The binder covered a largely helical surface of a DinB-like domain-containing protein from Deinococcus. Arginine-rich helices made up much of this site, with the target's N-terminal segment and neighbouring loops alongside.

Target sequence: MTTLQNPAGLRALGATPDEARARLTKEFDRLEAHLRARQADWTRTQPGRDWSPAQEAEHVVLIDMGIARLLGLLLSERELTPSAQVPGTLRDGKRQTPPFAAPSADGLAWDTWETRWAEHRAAFEQVAAGVRETPGRTMWHPFFGELDALDWLRMVSGHARNHRLLLEQSAAAGA

Starting binder, a 65-residue minibinder: MFSEEEKEILELLAAILKDFSEFFQYLLEKFKRGEIENDEDFREDFRVSLEQFREFLKSFEEFLK

All structures and binding outcomes described here were computed, not measured. Each round edited the incumbent, the best binder so far, and was judged against it.

## Round 1: positions 16 and 26

With p.Ile16Arg and p.Tyr26Arg, both in the binder's first helix, the modelled interface deteriorated. Ile16 had packed against target Leu4 and Gln5, whereas Arg16 put a positive charge near target Arg95. Arg26 hydrogen-bonded to target Gln169 but gave up the tyrosine's contacts with target Leu165 and Glu168. Either repulsion or lost packing could have been responsible.

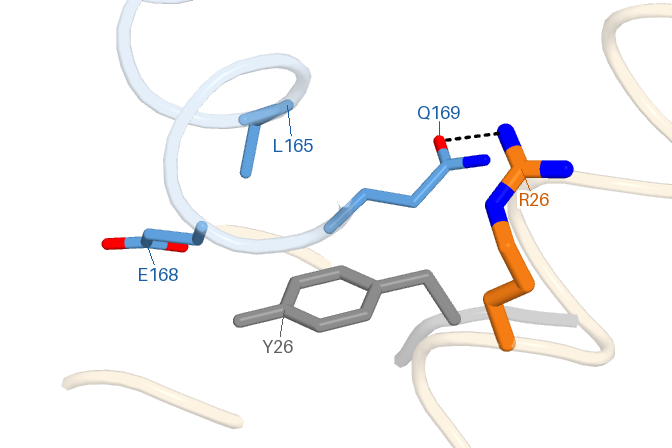
p.Tyr26Arg beside target Leu165, Glu168 and Gln169, with the old side chain gray, the new one orange and target residues blue. In every panel, a dashed line is a polar contact in that particular model; the discussion ignores those that don't recur across predictions.

## Round 2: positions 16 and 45

The modelled interface deteriorated sharply under p.Ile16Leu and p.Asp45Ser, and the binder could not be placed reliably. Asp45, in the second helix, had formed salt bridges with target Arg30, Arg161 and Arg164. Removing its charge seemed the likelier cause, though the conservative edit at 16 was not tested separately.

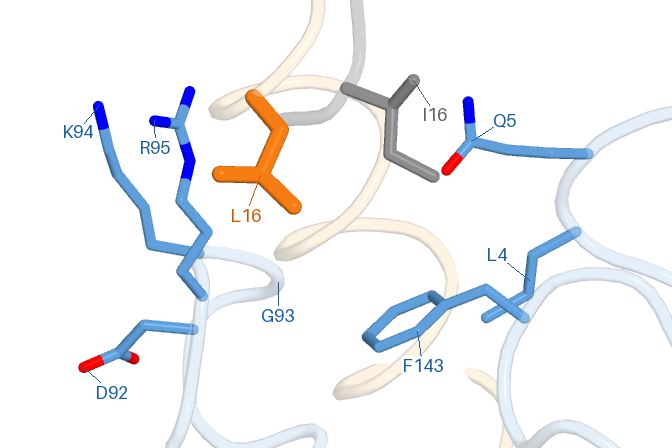
p.Ile16Leu, laid onto the earlier design's pose, near target Leu4, Gln5, Arg95 and Phe143.

## Round 3: position 59

After p.Ser59Gln, late in the second helix, the modelled interface deteriorated. Serine had hydrogen-bonded to the backbone of target Asn6; the longer glutamine also reached the backbone of target Thr3 and Gln5. Binder Val48, however, lost its packing against target Leu13, so the added reach may have disturbed the fit elsewhere.

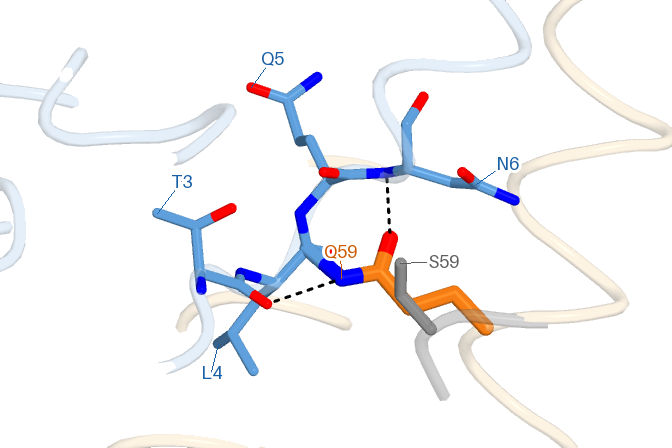
p.Ser59Gln beside target Thr3, Leu4, Gln5 and Asn6.

## Round 4: position 44

The charge reversal p.Glu44Lys made the modelled interface deteriorate severely, leaving no trustworthy docking arrangement. Glu44, in the second helix, had paired with target Arg23 and Lys26. Lysine presumably turned that attraction into repulsion.

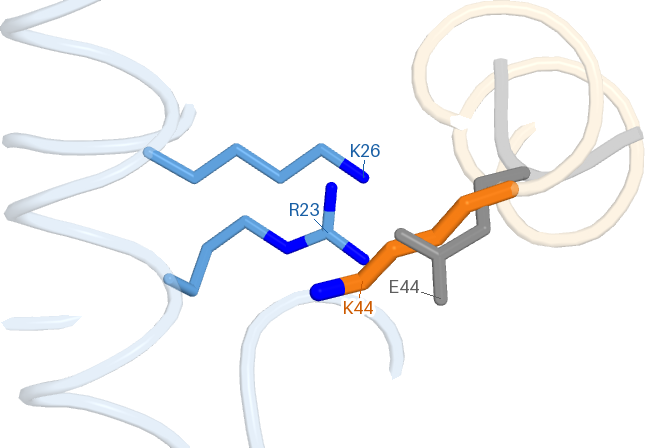
p.Glu44Lys, laid onto the earlier design's pose, near target Arg23 and Lys26.

## Round 5: positions 48 and 56

Together, p.Val48Ile and p.Phe56Leu improved the modelled interface, and both entered the incumbent. Isoleucine, one methylene larger, kept valine's packing against target Leu13 and Arg161 and extended it to Arg23. Phe56, further along the second helix, had only grazed target Leu4 and Gln5, and Leu56 made no lasting contact. Fuller packing at 48 was a plausible explanation, but neither edit could be credited alone.

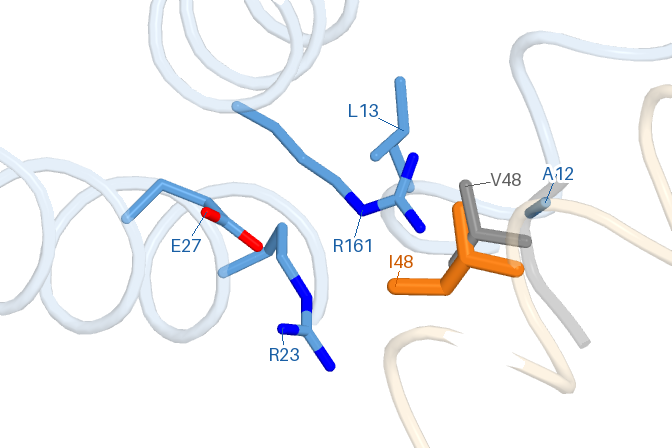
p.Val48Ile among target Ala12, Leu13, Arg23, Glu27 and Arg161.

## Round 6: positions 11 and 26

A steep deterioration of the modelled interface followed p.Glu11Tyr and p.Tyr26Leu. Position 11, in the first helix, only brushed target Leu90 with either side chain. Leu26 still packed against target Leu165, Glu168 and Gln169 but could not hydrogen-bond to Glu168. Arg26 had also lacked that bond, suggesting a role for the tyrosine hydroxyl, although both replacements had come with another edit.

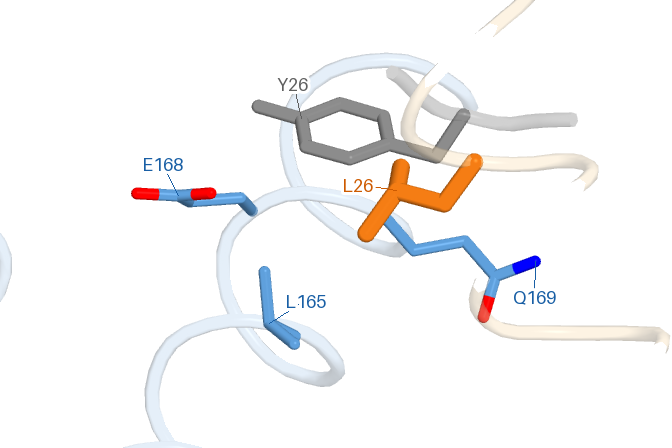
p.Tyr26Leu beside target Leu165, Glu168 and Gln169.

## Round 7: position 23

With p.Phe23Asp, in the first helix, the modelled interface improved, and the edit was carried forward. Phenylalanine had packed against target Asn162, Leu165 and Leu166; aspartate instead hydrogen-bonded to target Gln169. A small acid may have suited this partly polar, arginine-flanked patch better than a bulky ring.

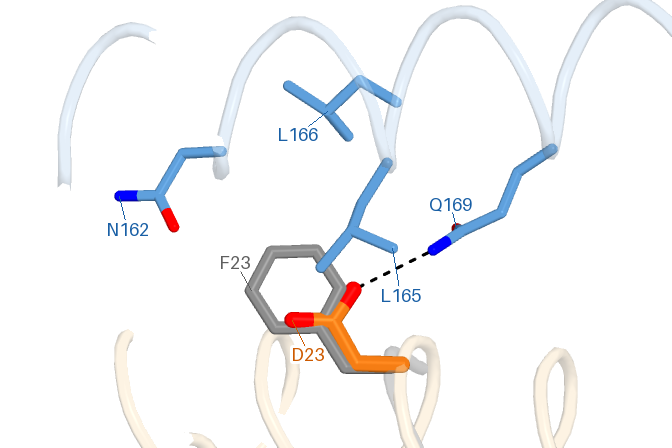
p.Phe23Asp near target Asn162, Leu165, Leu166 and Gln169.

## Round 8: position 9

The edit p.Ile9Val left the modelled interface about level, and the incumbent stood. Early in the first helix, isoleucine had skimmed target Met1, while valine packed against target Thr3. Contacts with this probably mobile chain end seemed to matter little.

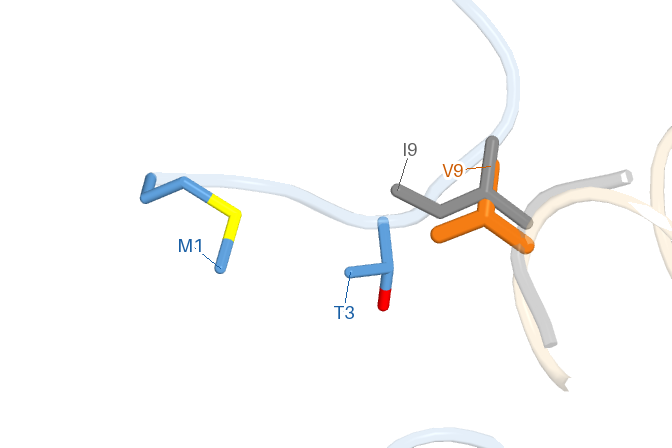
p.Ile9Val near target Met1 and Thr3.

## Round 9: positions 41 and 48

Combining p.Asp41Glu and p.Ile48Leu caused the modelled interface to deteriorate markedly. In the second helix, the longer Glu41 kept the salt bridge to target Arg30 but lost the one to Lys26. Leu48, branched differently from isoleucine, traded target Arg23 for Ala12 while retaining Leu13 and Arg161. Both edits preserved chemistry, which pointed to shape without revealing which position mattered.

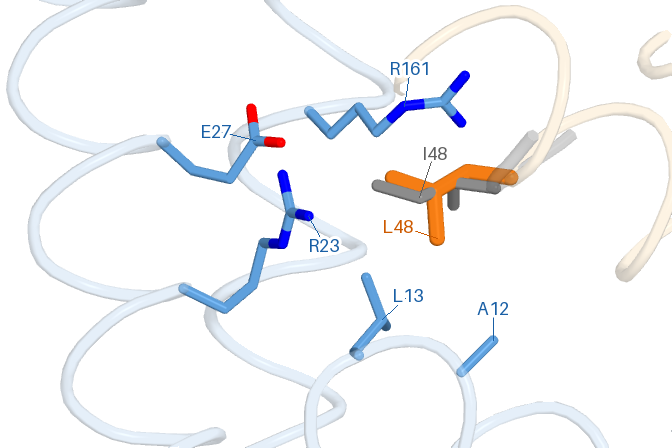
p.Ile48Leu among target Ala12, Leu13, Arg23, Glu27 and Arg161.

## Round 10: positions 9 and 38

When p.Ile9Val was paired with p.Asn38Lys, the modelled interface hardly changed. Val9 now grazed target Leu4 where isoleucine had grazed Met1. Position 38, in the loop between the binder's helices, made no persistent target contact as either residue, which probably explained why the added charge was tolerated.

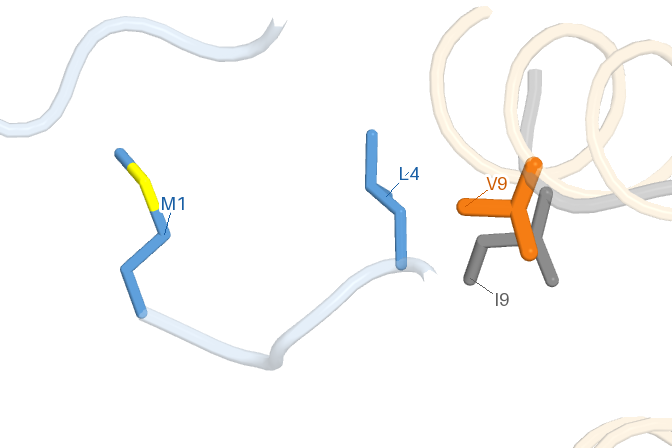
p.Ile9Val near target Met1 and Leu4.

## Round 11: position 12

The modelled interface held steady with p.Leu12Tyr, in the first helix. Tyrosine kept leucine's packing against target Leu4, Leu90, Arg95 and Phe143 and added a hydrogen bond to target Gln5. Binder Ile16 lost its own contact with Gln5, perhaps offsetting the gain.

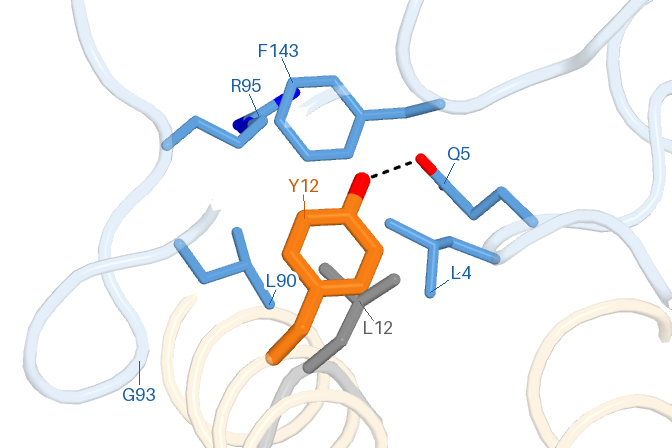
p.Leu12Tyr among target Leu4, Gln5, Leu90, Arg95 and Phe143.

## Round 12: positions 12 and 41

Together, p.Leu12Tyr and p.Asp41Tyr left the modelled interface essentially unchanged. Tyr12 hydrogen-bonded to target Gln5 and Arg95, while binder Asp19 lost its salt bridge to Arg95. Tyr41 packed against target Lys26 and Arg30 in place of aspartate's salt bridges. An acid at 41 thus appeared dispensable here, shifting suspicion for round 9 toward Leu48.

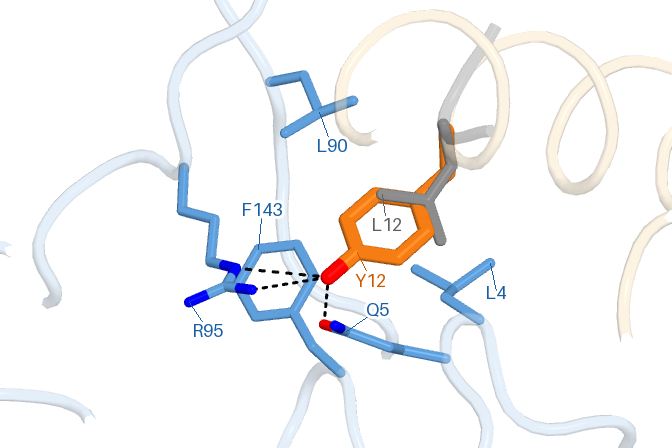
p.Leu12Tyr beside target Leu4, Gln5, Leu90, Arg95 and Phe143.

## Round 13: position 12

Little changed in the modelled interface with p.Leu12Asn. The polar asparagine still touched target Leu4 and Leu90 but no longer Arg95 or Phe143, and binder Asp19 again lost its salt bridge. These loop contacts apparently contributed little to predicted binding.

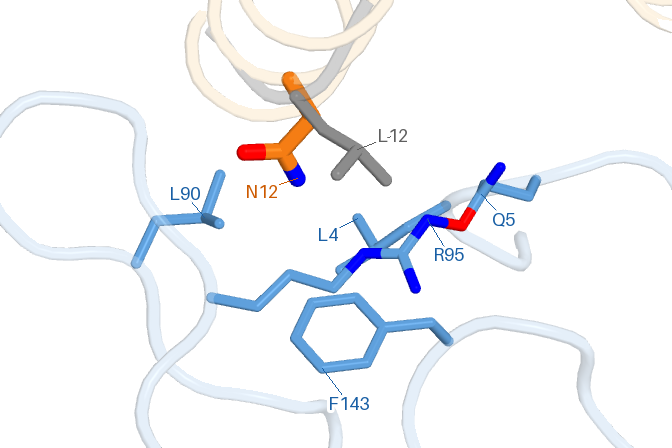
p.Leu12Asn near target Leu4, Gln5, Leu90, Arg95 and Phe143.

## Round 14: positions 16 and 22

With p.Ile16Gln and p.Glu22Tyr, the modelled interface neither improved nor deteriorated appreciably. Glutamine retained isoleucine's packing against target Gln5 and added a hydrogen bond to it, while binder Asp19 lost its link to target Arg95. Position 22, also in the first helix, stayed at the fringe of target Gln169. Position 16 seemed able to accept an uncharged polar residue.

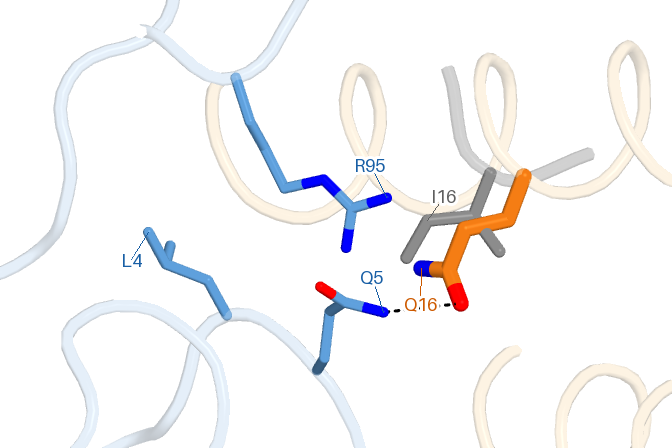
p.Ile16Gln near target Leu4, Gln5 and Arg95.

## Round 15: positions 12 and 45

The pair p.Leu12Gln and p.Asp45Thr produced a large deterioration in the modelled interface. Gln12 packed only against target Leu4 and hydrogen-bonded to its backbone. Thr45 kept a backbone hydrogen bond with target Arg161 but lost all of aspartate's salt bridges. Given the tolerance already seen at 12, the missing carboxylate was the stronger suspect.

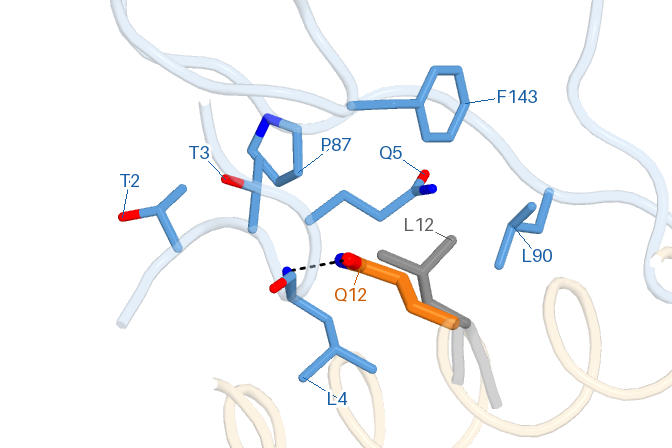
p.Leu12Gln near target Thr2, Thr3, Leu4, Gln5, Leu90 and Phe143.

## Round 16: positions 45 and 52

Under p.Asp45Asn and p.Gln52Phe, the modelled interface deteriorated greatly. Asparagine, similar to aspartate in size but neutral, hydrogen-bonded to target Arg161 without forming salt bridges. In the same helix, Phe52 extended glutamine's packing on target Gly9 to Leu10, Leu13 and Phe144. That packing either failed to offset the lost charge or was itself disruptive.

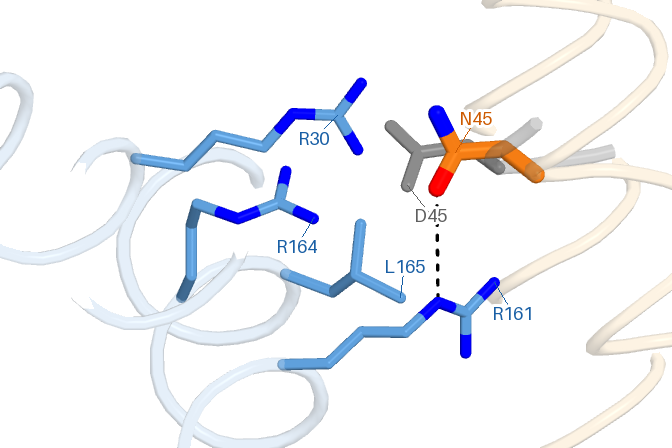
p.Asp45Asn beside target Arg30, Arg161, Arg164 and Leu165.

## Round 17: position 45

On its own, p.Asp45Glu made the modelled interface deteriorate sharply. Glutamate kept the salt bridges to target Arg30, Arg161 and Arg164 and, like aspartate, lay near target Glu27, so its own contacts did not explain the result. Elsewhere, binder Asp41 lost contacts with target Lys26 and Arg30, and binder Lys30 approached the like-charged target Arg164. The extra methylene may have displaced the binder, implying that length mattered as well as charge.

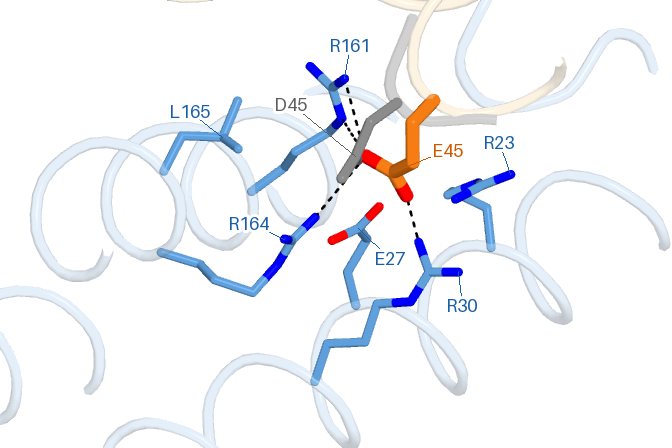
p.Asp45Glu among target Arg23, Glu27, Arg30, Arg161, Arg164 and Leu165.

## Round 18: position 59

The modelled interface stayed much the same after p.Ser59Asn. Serine only lightly touched target Asn6 in this incumbent, and asparagine brushed target Leu4, Gln5 and Asn6. Being shorter than the glutamine tried earlier, it may have fitted without disturbing the pose.

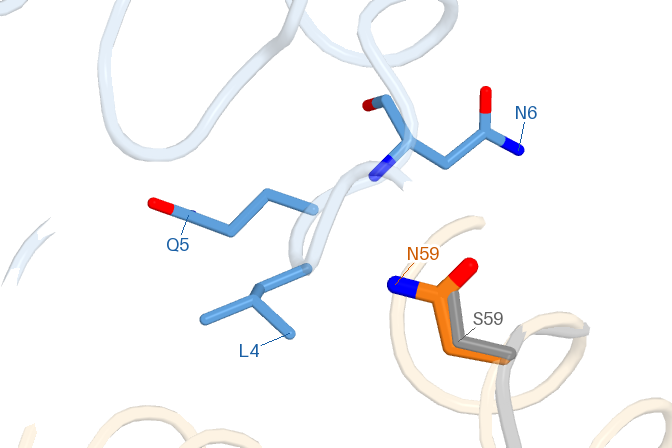
p.Ser59Asn near target Leu4, Gln5 and Asn6.

## What the predictions favored

The best design, from round 7, carried p.Phe23Asp, p.Val48Ile and p.Phe56Leu. Its modelled interface was confidently predicted and much improved over the start.

Final binder: MFSEEEKEILELLAAILKDFSEDFQYLLEKFKRGEIENDEDFREDFRISLEQFRELLKSFEEFLK

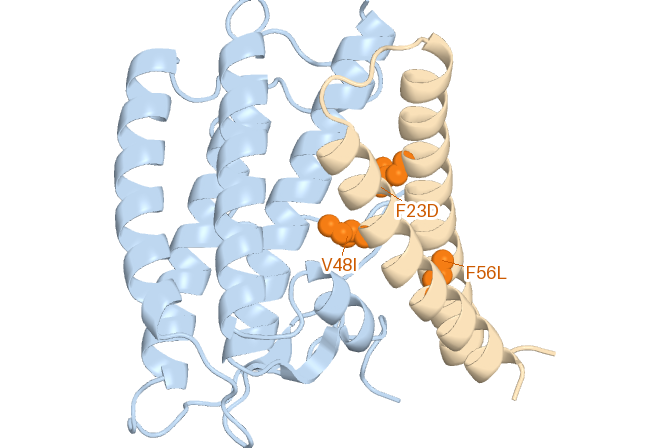
The final complex, with the target pale blue, the binder pale orange and side chains differing from the start as orange spheres.

Above all, the predictions favored acids on the binder's second helix facing the target's basic patch: Glu44 against target Arg23, and specifically aspartate at 45 against target Arg30, Arg161 and Arg164. They also favored Asp23 over phenylalanine beside target Gln169. With less certainty, because those edits came in pairs, they favored Ile48 packed against target Leu13, Arg23 and Arg161, accompanied by Leu56, and Tyr26 packed on target Leu165 and hydrogen-bonded to Glu168.

Binder positions 9, 11 and 12 lay near the target's N-terminal segment and loops, where 9 and 12 accepted some substitutions without benefit; positions 16, 22, 38 and 41 also showed some tolerance. The predictions argued against lysine at 44, a longer or neutral side chain at 45, and glutamine at 59, and more tentatively against leucine at 48, replacing Tyr26, or placing arginine at 16 near target Arg95.